Substitutions in a minibinder against an RNase H type-1 domain-containing protein

The target was an RNase H type-1 domain-containing protein from the Solanaceae, or possibly one domain of it.

Target sequence: MAMFMPNFNLQHDPISTTQNTTQYCHLRSTIEKRNSPFLVSWSFPPPGYVKINTDGSFMPKSGEAGYGVIARDDKGMWLGGFYGRLDTKSTSSLTPELWAIHEALRQVKHCNLKKVIIETDSNEALMLISRAKKVDANHPDHKVIEDCRILLSEVETCLIHTLRQGNNCADQLAKLGRKQSQNSVILDHPPPFMHQWLLADMSHIAYARYPKHAR

Starting binder, 63 residues: MTKEERMEDFKRETKEAFLRKVESGVSNPESPHTEEEKQEAMKKYDFTEEDFWEAVYGLLVPR

In silico complex, binder last:
Amino acid sequence: MAMFMPNFNLQHDPISTTQNTTQYCHLRSTIEKRNSPFLVSWSFPPPGYVKINTDGSFMPKSGEAGYGVIARDDKGMWLGGFYGRLDTKSTSSLTPELWAIHEALRQVKHCNLKKVIIETDSNEALMLISRAKKVDANHPDHKVIEDCRILLSEVETCLIHTLRQGNNCADQLAKLGRKQSQNSVILDHPPPFMHQWLLADMSHIAYARYPKHAR
Amino acid sequence: MTKEERMEDFKRETKEAFLRKVESGVSNPESPHTEEEKQEAMKKYDFTEEDFWEAVYGLLVPR
């Protein structure tokens, strides 16, 4: 299995405390509603952590879908990334979001990564995978949700939510995944079109978010 | 000025130029540098093309 973080030292993990990671992720997963526009940026993980951002891309007319995953260190520097296309047509935007998280979790387990935070802009995916929302056997994504739940229980990581304006790097990779035919493409280096998005996140560039329901 | 010092100056200046482009509303969806900007940087910093890409990747990828 190919390693998607070729420059990361897998053996350089000082003793991490799972309890501290759990407390951090619990606080970060609480989201308050807002009534007026506000600024959103990608946030650095704590020192020594890897942040993995995930996103799905879905074209409703065709059902074409793809996913993107990017790993960055505590300085916002690129550690690795991959993208892919889903084999079957999707009927919703949830499916590629779930597969992005599934593939990220698979890599965390395969690489035995410690001190990892996985971020998604799909609150629905987060609620399903974290077991905060029940899933019935008739859910079209039941299998991948259950696989994610199992993988999450087997790794020292947590899944947290981010607003989509703070998830631009993963979004760009997910769109690339949708627009090409391979199920999985591992990136050795950030492609040139990603450079501006990486620089923006490292520089704390913030984007306005306009709450729809707060109008 | 040593090559290492030129590399660090290039990285700082690239970040600053990128921020100015963002603040002005100009976006470059494919690269922080146009081809002209790349050639100017190579001349200014006495870089080969290999040096230029090494410096760009040094902004983005840890050693």

The site comprised the target's helix from His195 to Ser203, the flanking loop residues Pro190 and Ile205, and the segment from Met77 to Leu79. All structures and binding effects described here were predicted by computation, and none was measured.

1. Leucine 60, in the binder's third helix, was changed to phenylalanine. The leucine lay against target Pro190, His195 and Leu198 and shared a backbone hydrogen bond with Trp78. Predicted binding was stronger, and the variant became the running best. The ring gave up Pro190 but added target Leu199 and Met202, keeping the other contacts. Its broader face probably covered the nonpolar side of the target helix better.

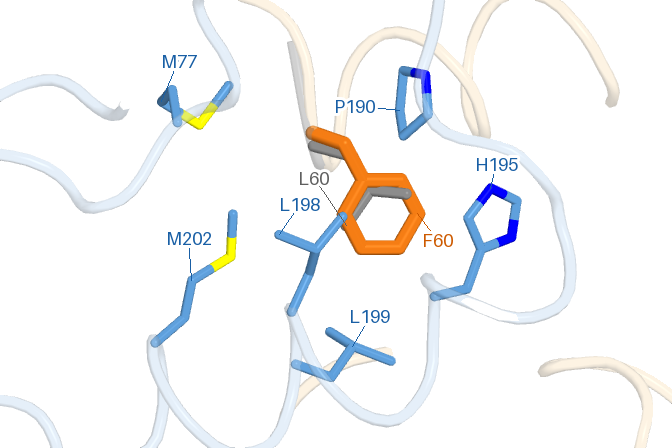
Leucine 60 to phenylalanine, with the old side chain gray, the new one orange, and target residues including Leu199 and Met202 blue. In every panel, a dashed line is a polar contact in that particular model; a bond that most other predictions lack is treated as absent in the text.

2. Valine 56 of the third helix, which grazed target His195, was changed to threonine. The variant was predicted to bind more weakly and was set aside. Threonine made no lasting target contact, suggesting that a hydroxyl was a poor replacement for a methyl group here.

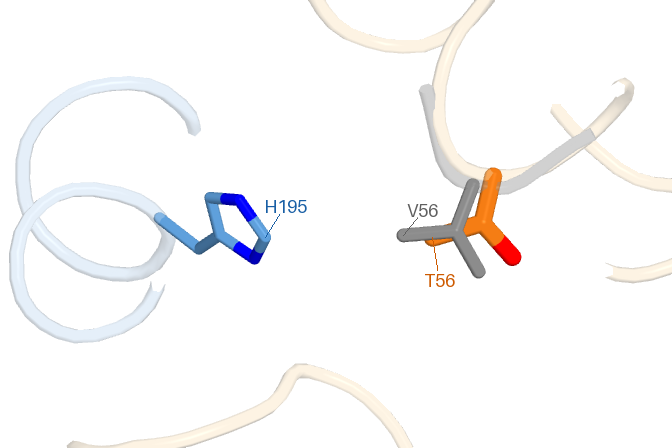
Valine 56 to threonine, beside target His195.

3. Leucine 19 of the first helix, then resting against target Ser203, was changed to lysine. The substitution was expected to help and was carried forward. Lysine lay against target Ile205 instead, perhaps using its hydrocarbon stem for contact while leaving its charge in water.

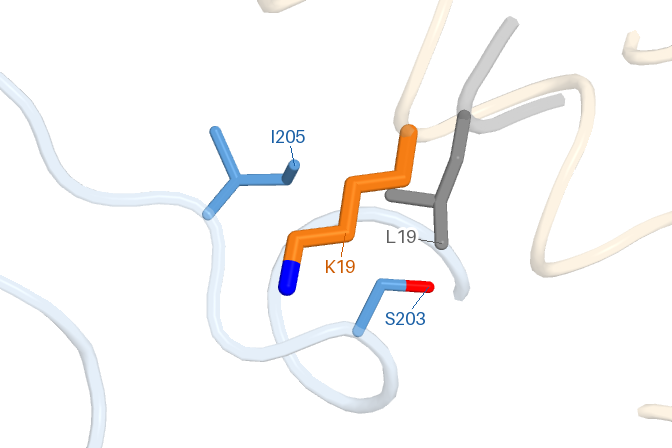
Leucine 19 to lysine, with target Ser203 and Ile205.

4. Proline 32, a binder loop residue touching target His195 and Leu199, was changed to valine. Predicted to bind more tightly, this variant became the running best. Valine kept both contacts and added target Gln196, to which the backbone of binder Glu30 now formed a hydrogen bond. Removing the proline ring may have let the loop settle closer.

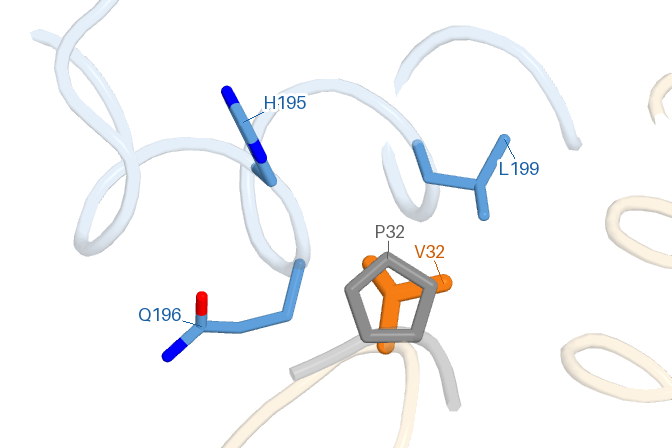
Proline 32 to valine, with target His195, Gln196 and Leu199.

5. Serine 31 in the same loop, in marginal contact with target Gln196, was changed to leucine. Predicted binding was weaker, so serine stayed. Leucine found no stable partner on the target and may have left nonpolar surface exposed.

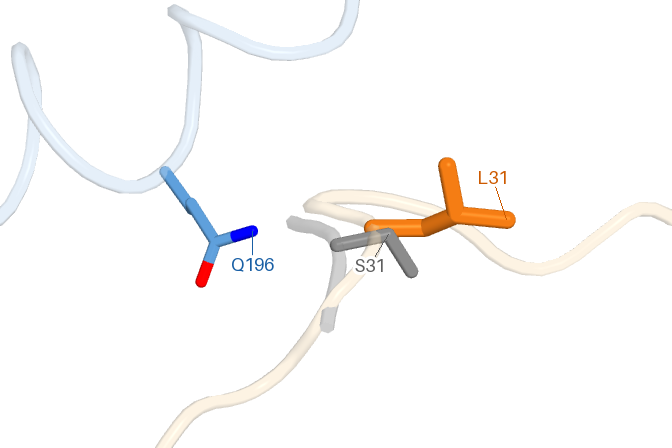
Serine 31 to leucine, near target Gln196.

6. Glutamate 30, whose backbone bonded to target Gln196, was changed to proline. The variant was predicted to bind much more tightly and became the running best. Proline itself only brushed Gln196, but binder Pro29 took over the hydrogen bond and settled against target Gln196 and Trp197. Consecutive prolines probably held the loop in a shape that suited the helix.

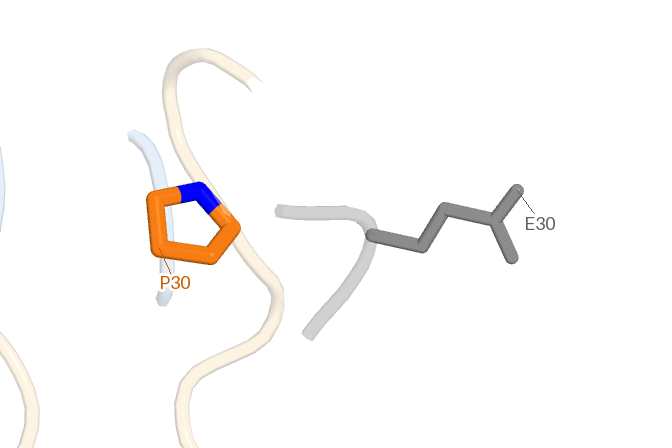
Glutamate 30 to proline, with the old binder laid onto the new pose and no target residue near enough to draw.

7. Proline 62, in the binder's tail against target Met77 and Leu79, was changed to alanine. Predicted binding was about the same, and proline was retained. Alanine kept only a light touch on Met77, so the proline's contacts apparently contributed little.

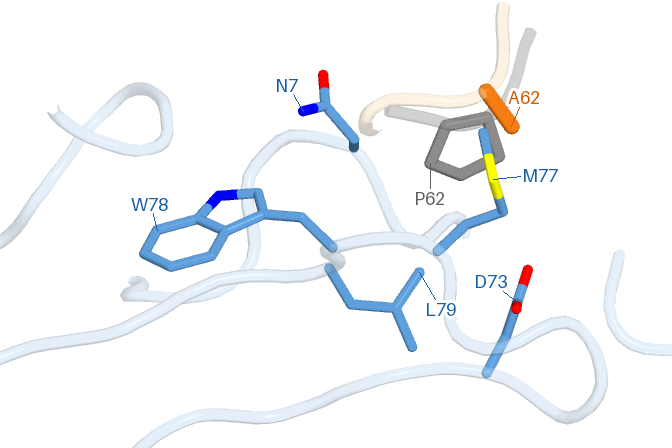
Proline 62 to alanine, with target Met77, Trp78 and Leu79.

8. Valine 22 of the first helix, in contact with target Ile205, was changed to tryptophan. This left predicted binding essentially unchanged and was not adopted. The indole reached both Ile205 and target Tyr207, and binder Phe18 and Pro29 gained contacts. Binder Asn28 lost Tyr207, however, and binder Val61 lost target Asn7, so gains and losses may have cancelled.

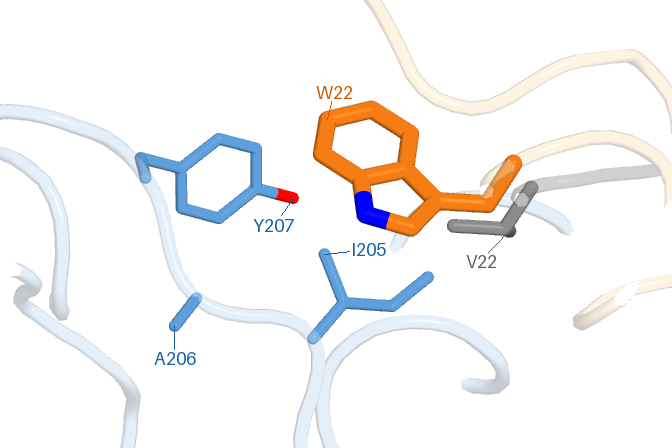
Valine 22 to tryptophan, with target Ile205, Ala206 and Tyr207.

9. Valine 56, by now seated against target His195, was changed to methionine. The variant was predicted to bind about as tightly, and valine stayed. Methionine touched the same histidine, while binder Asn28 and Val61 lost target Tyr207 and Asn7, respectively. Extra nonpolar length seemed tolerable but unproductive.

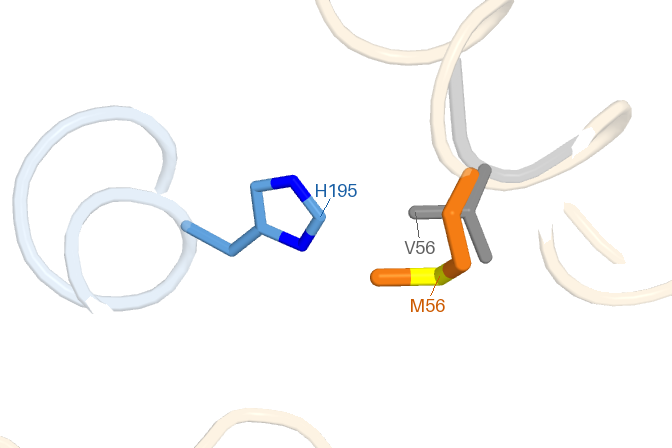
Valine 56 to methionine, beside target His195.

10. Phenylalanine 60, which covered target His195, Leu198, Leu199 and Met202, was changed to isoleucine. The substitution was expected to hurt and was dropped. Isoleucine preserved the backbone bond to target Trp78 but traded Leu199 and Met202 for Pro190. This echoed the original leucine and suggested that the ring's reach mattered.

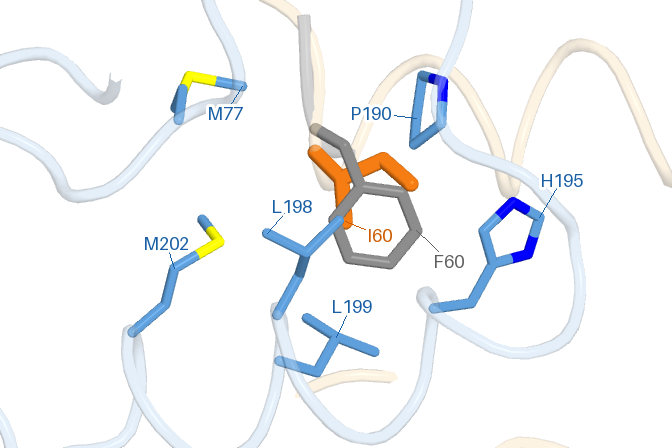
Phenylalanine 60 to isoleucine, with target Pro190, His195, Leu198, Leu199 and Met202.

11. Valine 61, in the binder's tail against target Asn7, Trp78 and Pro190, was changed to tyrosine. Predicted binding weakened, and the running best stood. Tyrosine formed hydrogen bonds to target His189 and the Asp188 backbone but lost Asn7. Among several shifts elsewhere, binder Pro62 left target Leu79. The new bonds may not have repaid the cost of accommodating the ring.

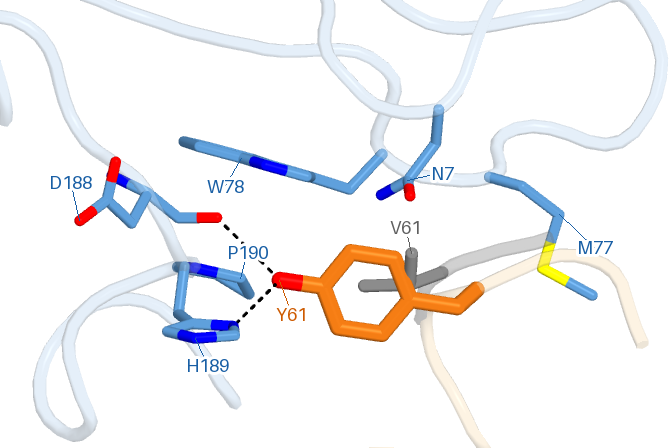
Valine 61 to tyrosine, with target Trp78, Asp188, His189 and Pro190.

12. Leucine 59 of the third helix, which only skimmed target Met77 and Met202, was changed to arginine. Predicted binding was far weaker, and the variant was discarded. It could not be placed reliably on the target, so no contacts explained the loss. A charge may have been unwelcome near the methionines, or may have disturbed the binder's fold.

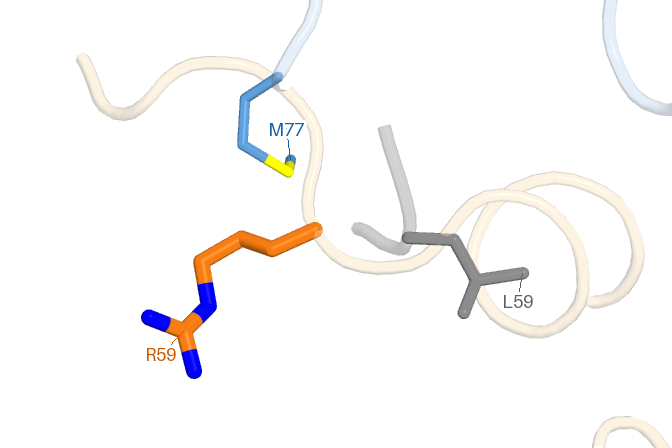
Leucine 59 to arginine, with target Met77.

13. Valine 61, lying against target Asn7, Trp78 and Pro190, was changed to phenylalanine. The variant was predicted to bind more weakly and was not kept. The ring retained those partners and added target His189, but binder Pro62 and Asn28 again lost target Leu79 and Tyr207, respectively. As with tyrosine, bulk was the likely problem.

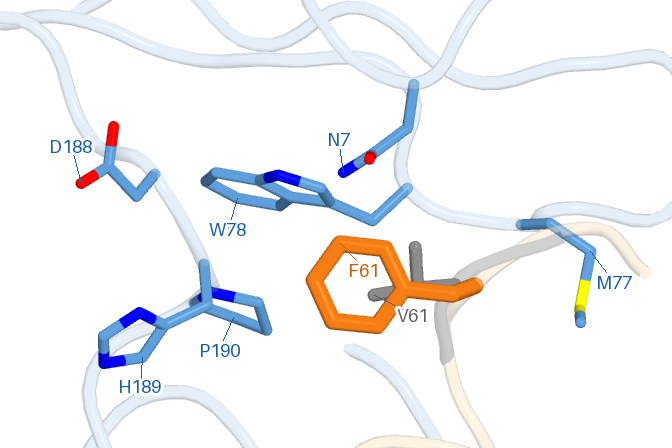
Valine 61 to phenylalanine, with target Asn7, Trp78, His189 and Pro190.

14. Proline 30 of the binder loop, scarcely touching target Gln196, was changed to threonine. This was expected to hurt greatly, and proline remained. The threonine backbone bonded to Gln196, as glutamate's had, but binder Pro29 no longer lay against target Gln196 and Trp197. The reversal supported a role for Pro30 in positioning its neighbor.

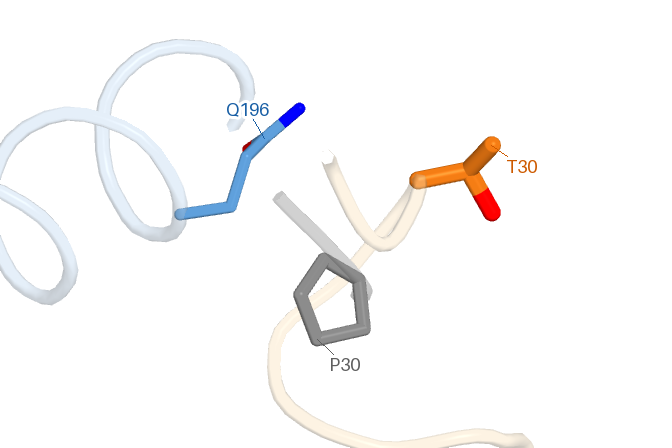
Proline 30 to threonine near target Gln196, with the old binder laid onto the new pose.

15. Phenylalanine 60, spanning target His195, Leu198, Leu199 and Met202, was changed to histidine. The variant was predicted to bind far more weakly and was rejected. Histidine kept the backbone bond to target Trp78 and added a hydrogen bond to His195, but lost Met202. Burying a polar ring probably cost more than that bond returned.

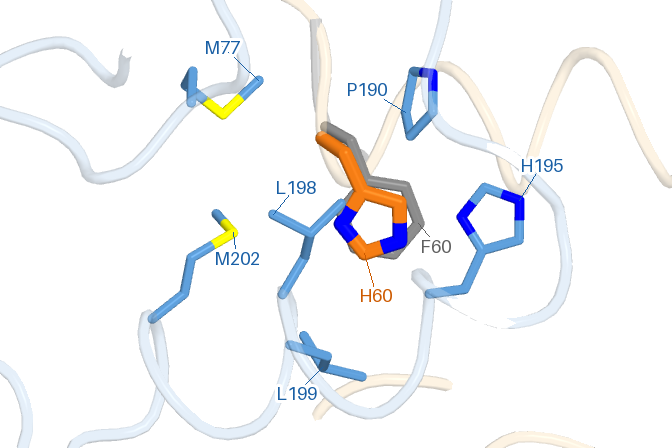
Phenylalanine 60 to histidine, with target His195, Leu198, Leu199 and Met202.

16. Leucine 59, at the fringe of target Met77 and Met202, was changed to phenylalanine. Predicted binding was weaker, so leucine stayed. The ring met target Leu199 instead, a contact that did not explain the loss. Leucine may have fitted better within the binder itself.

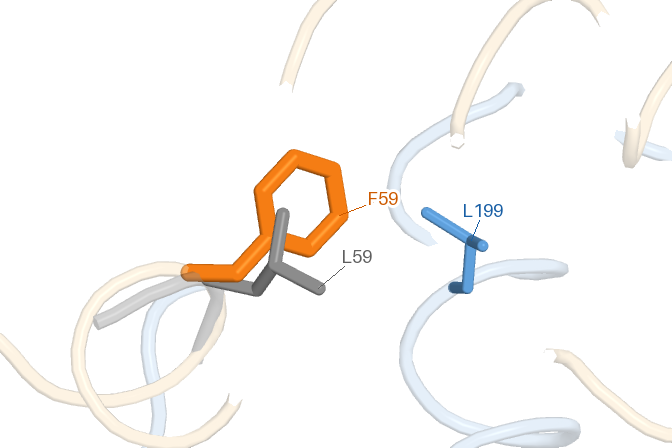
Leucine 59 to phenylalanine, beside target Leu199.

The best design overall was variant 6, which combined leucine 60 to phenylalanine, leucine 19 to lysine, proline 32 to valine and glutamate 30 to proline. It was predicted to bind far more tightly than the start, and its interface was modelled with confidence.

Final sequence: MTKEERMEDFKRETKEAFKRKVESGVSNPPSVHTEEEKQEAMKKYDFTEEDFWEAVYGLFVPR

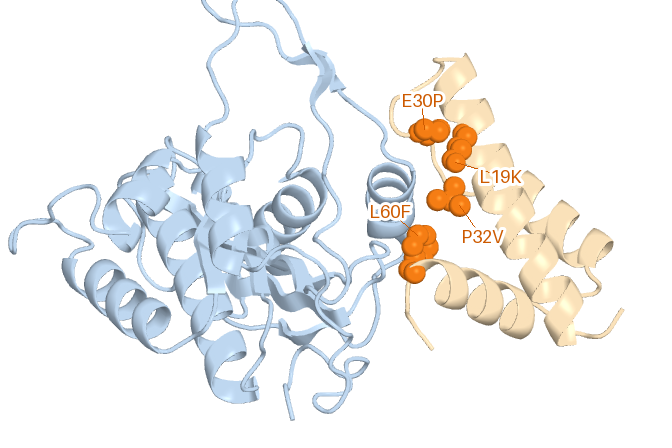
The final complex, with the target pale blue, the binder pale orange, and side chains that differ from the start as orange spheres.

The predictions favored a nonpolar aromatic ring at binder position 60, covering target His195, Leu198, Leu199 and Met202 while its backbone bonded to Trp78. They also favored a loop with proline at 30 and valine at 32, in which Pro29 met target Gln196 and Trp197. Aliphatic side chains suited the positions around Phe60: valine or methionine at 56, leucine at 59 and valine at 61. In the first helix, lysine was preferred to leucine at 19, although it ended beside target Ser203 and the reason remained uncertain. Binder Phe18 lay against target Gln196, Leu199 and Ala200 but was never varied.

The predictions disfavored threonine at 30 or 56, leucine at 31, arginine or phenylalanine at 59, isoleucine or histidine at 60, and aromatic bulk at 61. Overall, they rewarded nonpolar fit and loop shape more than added side-chain hydrogen bonds.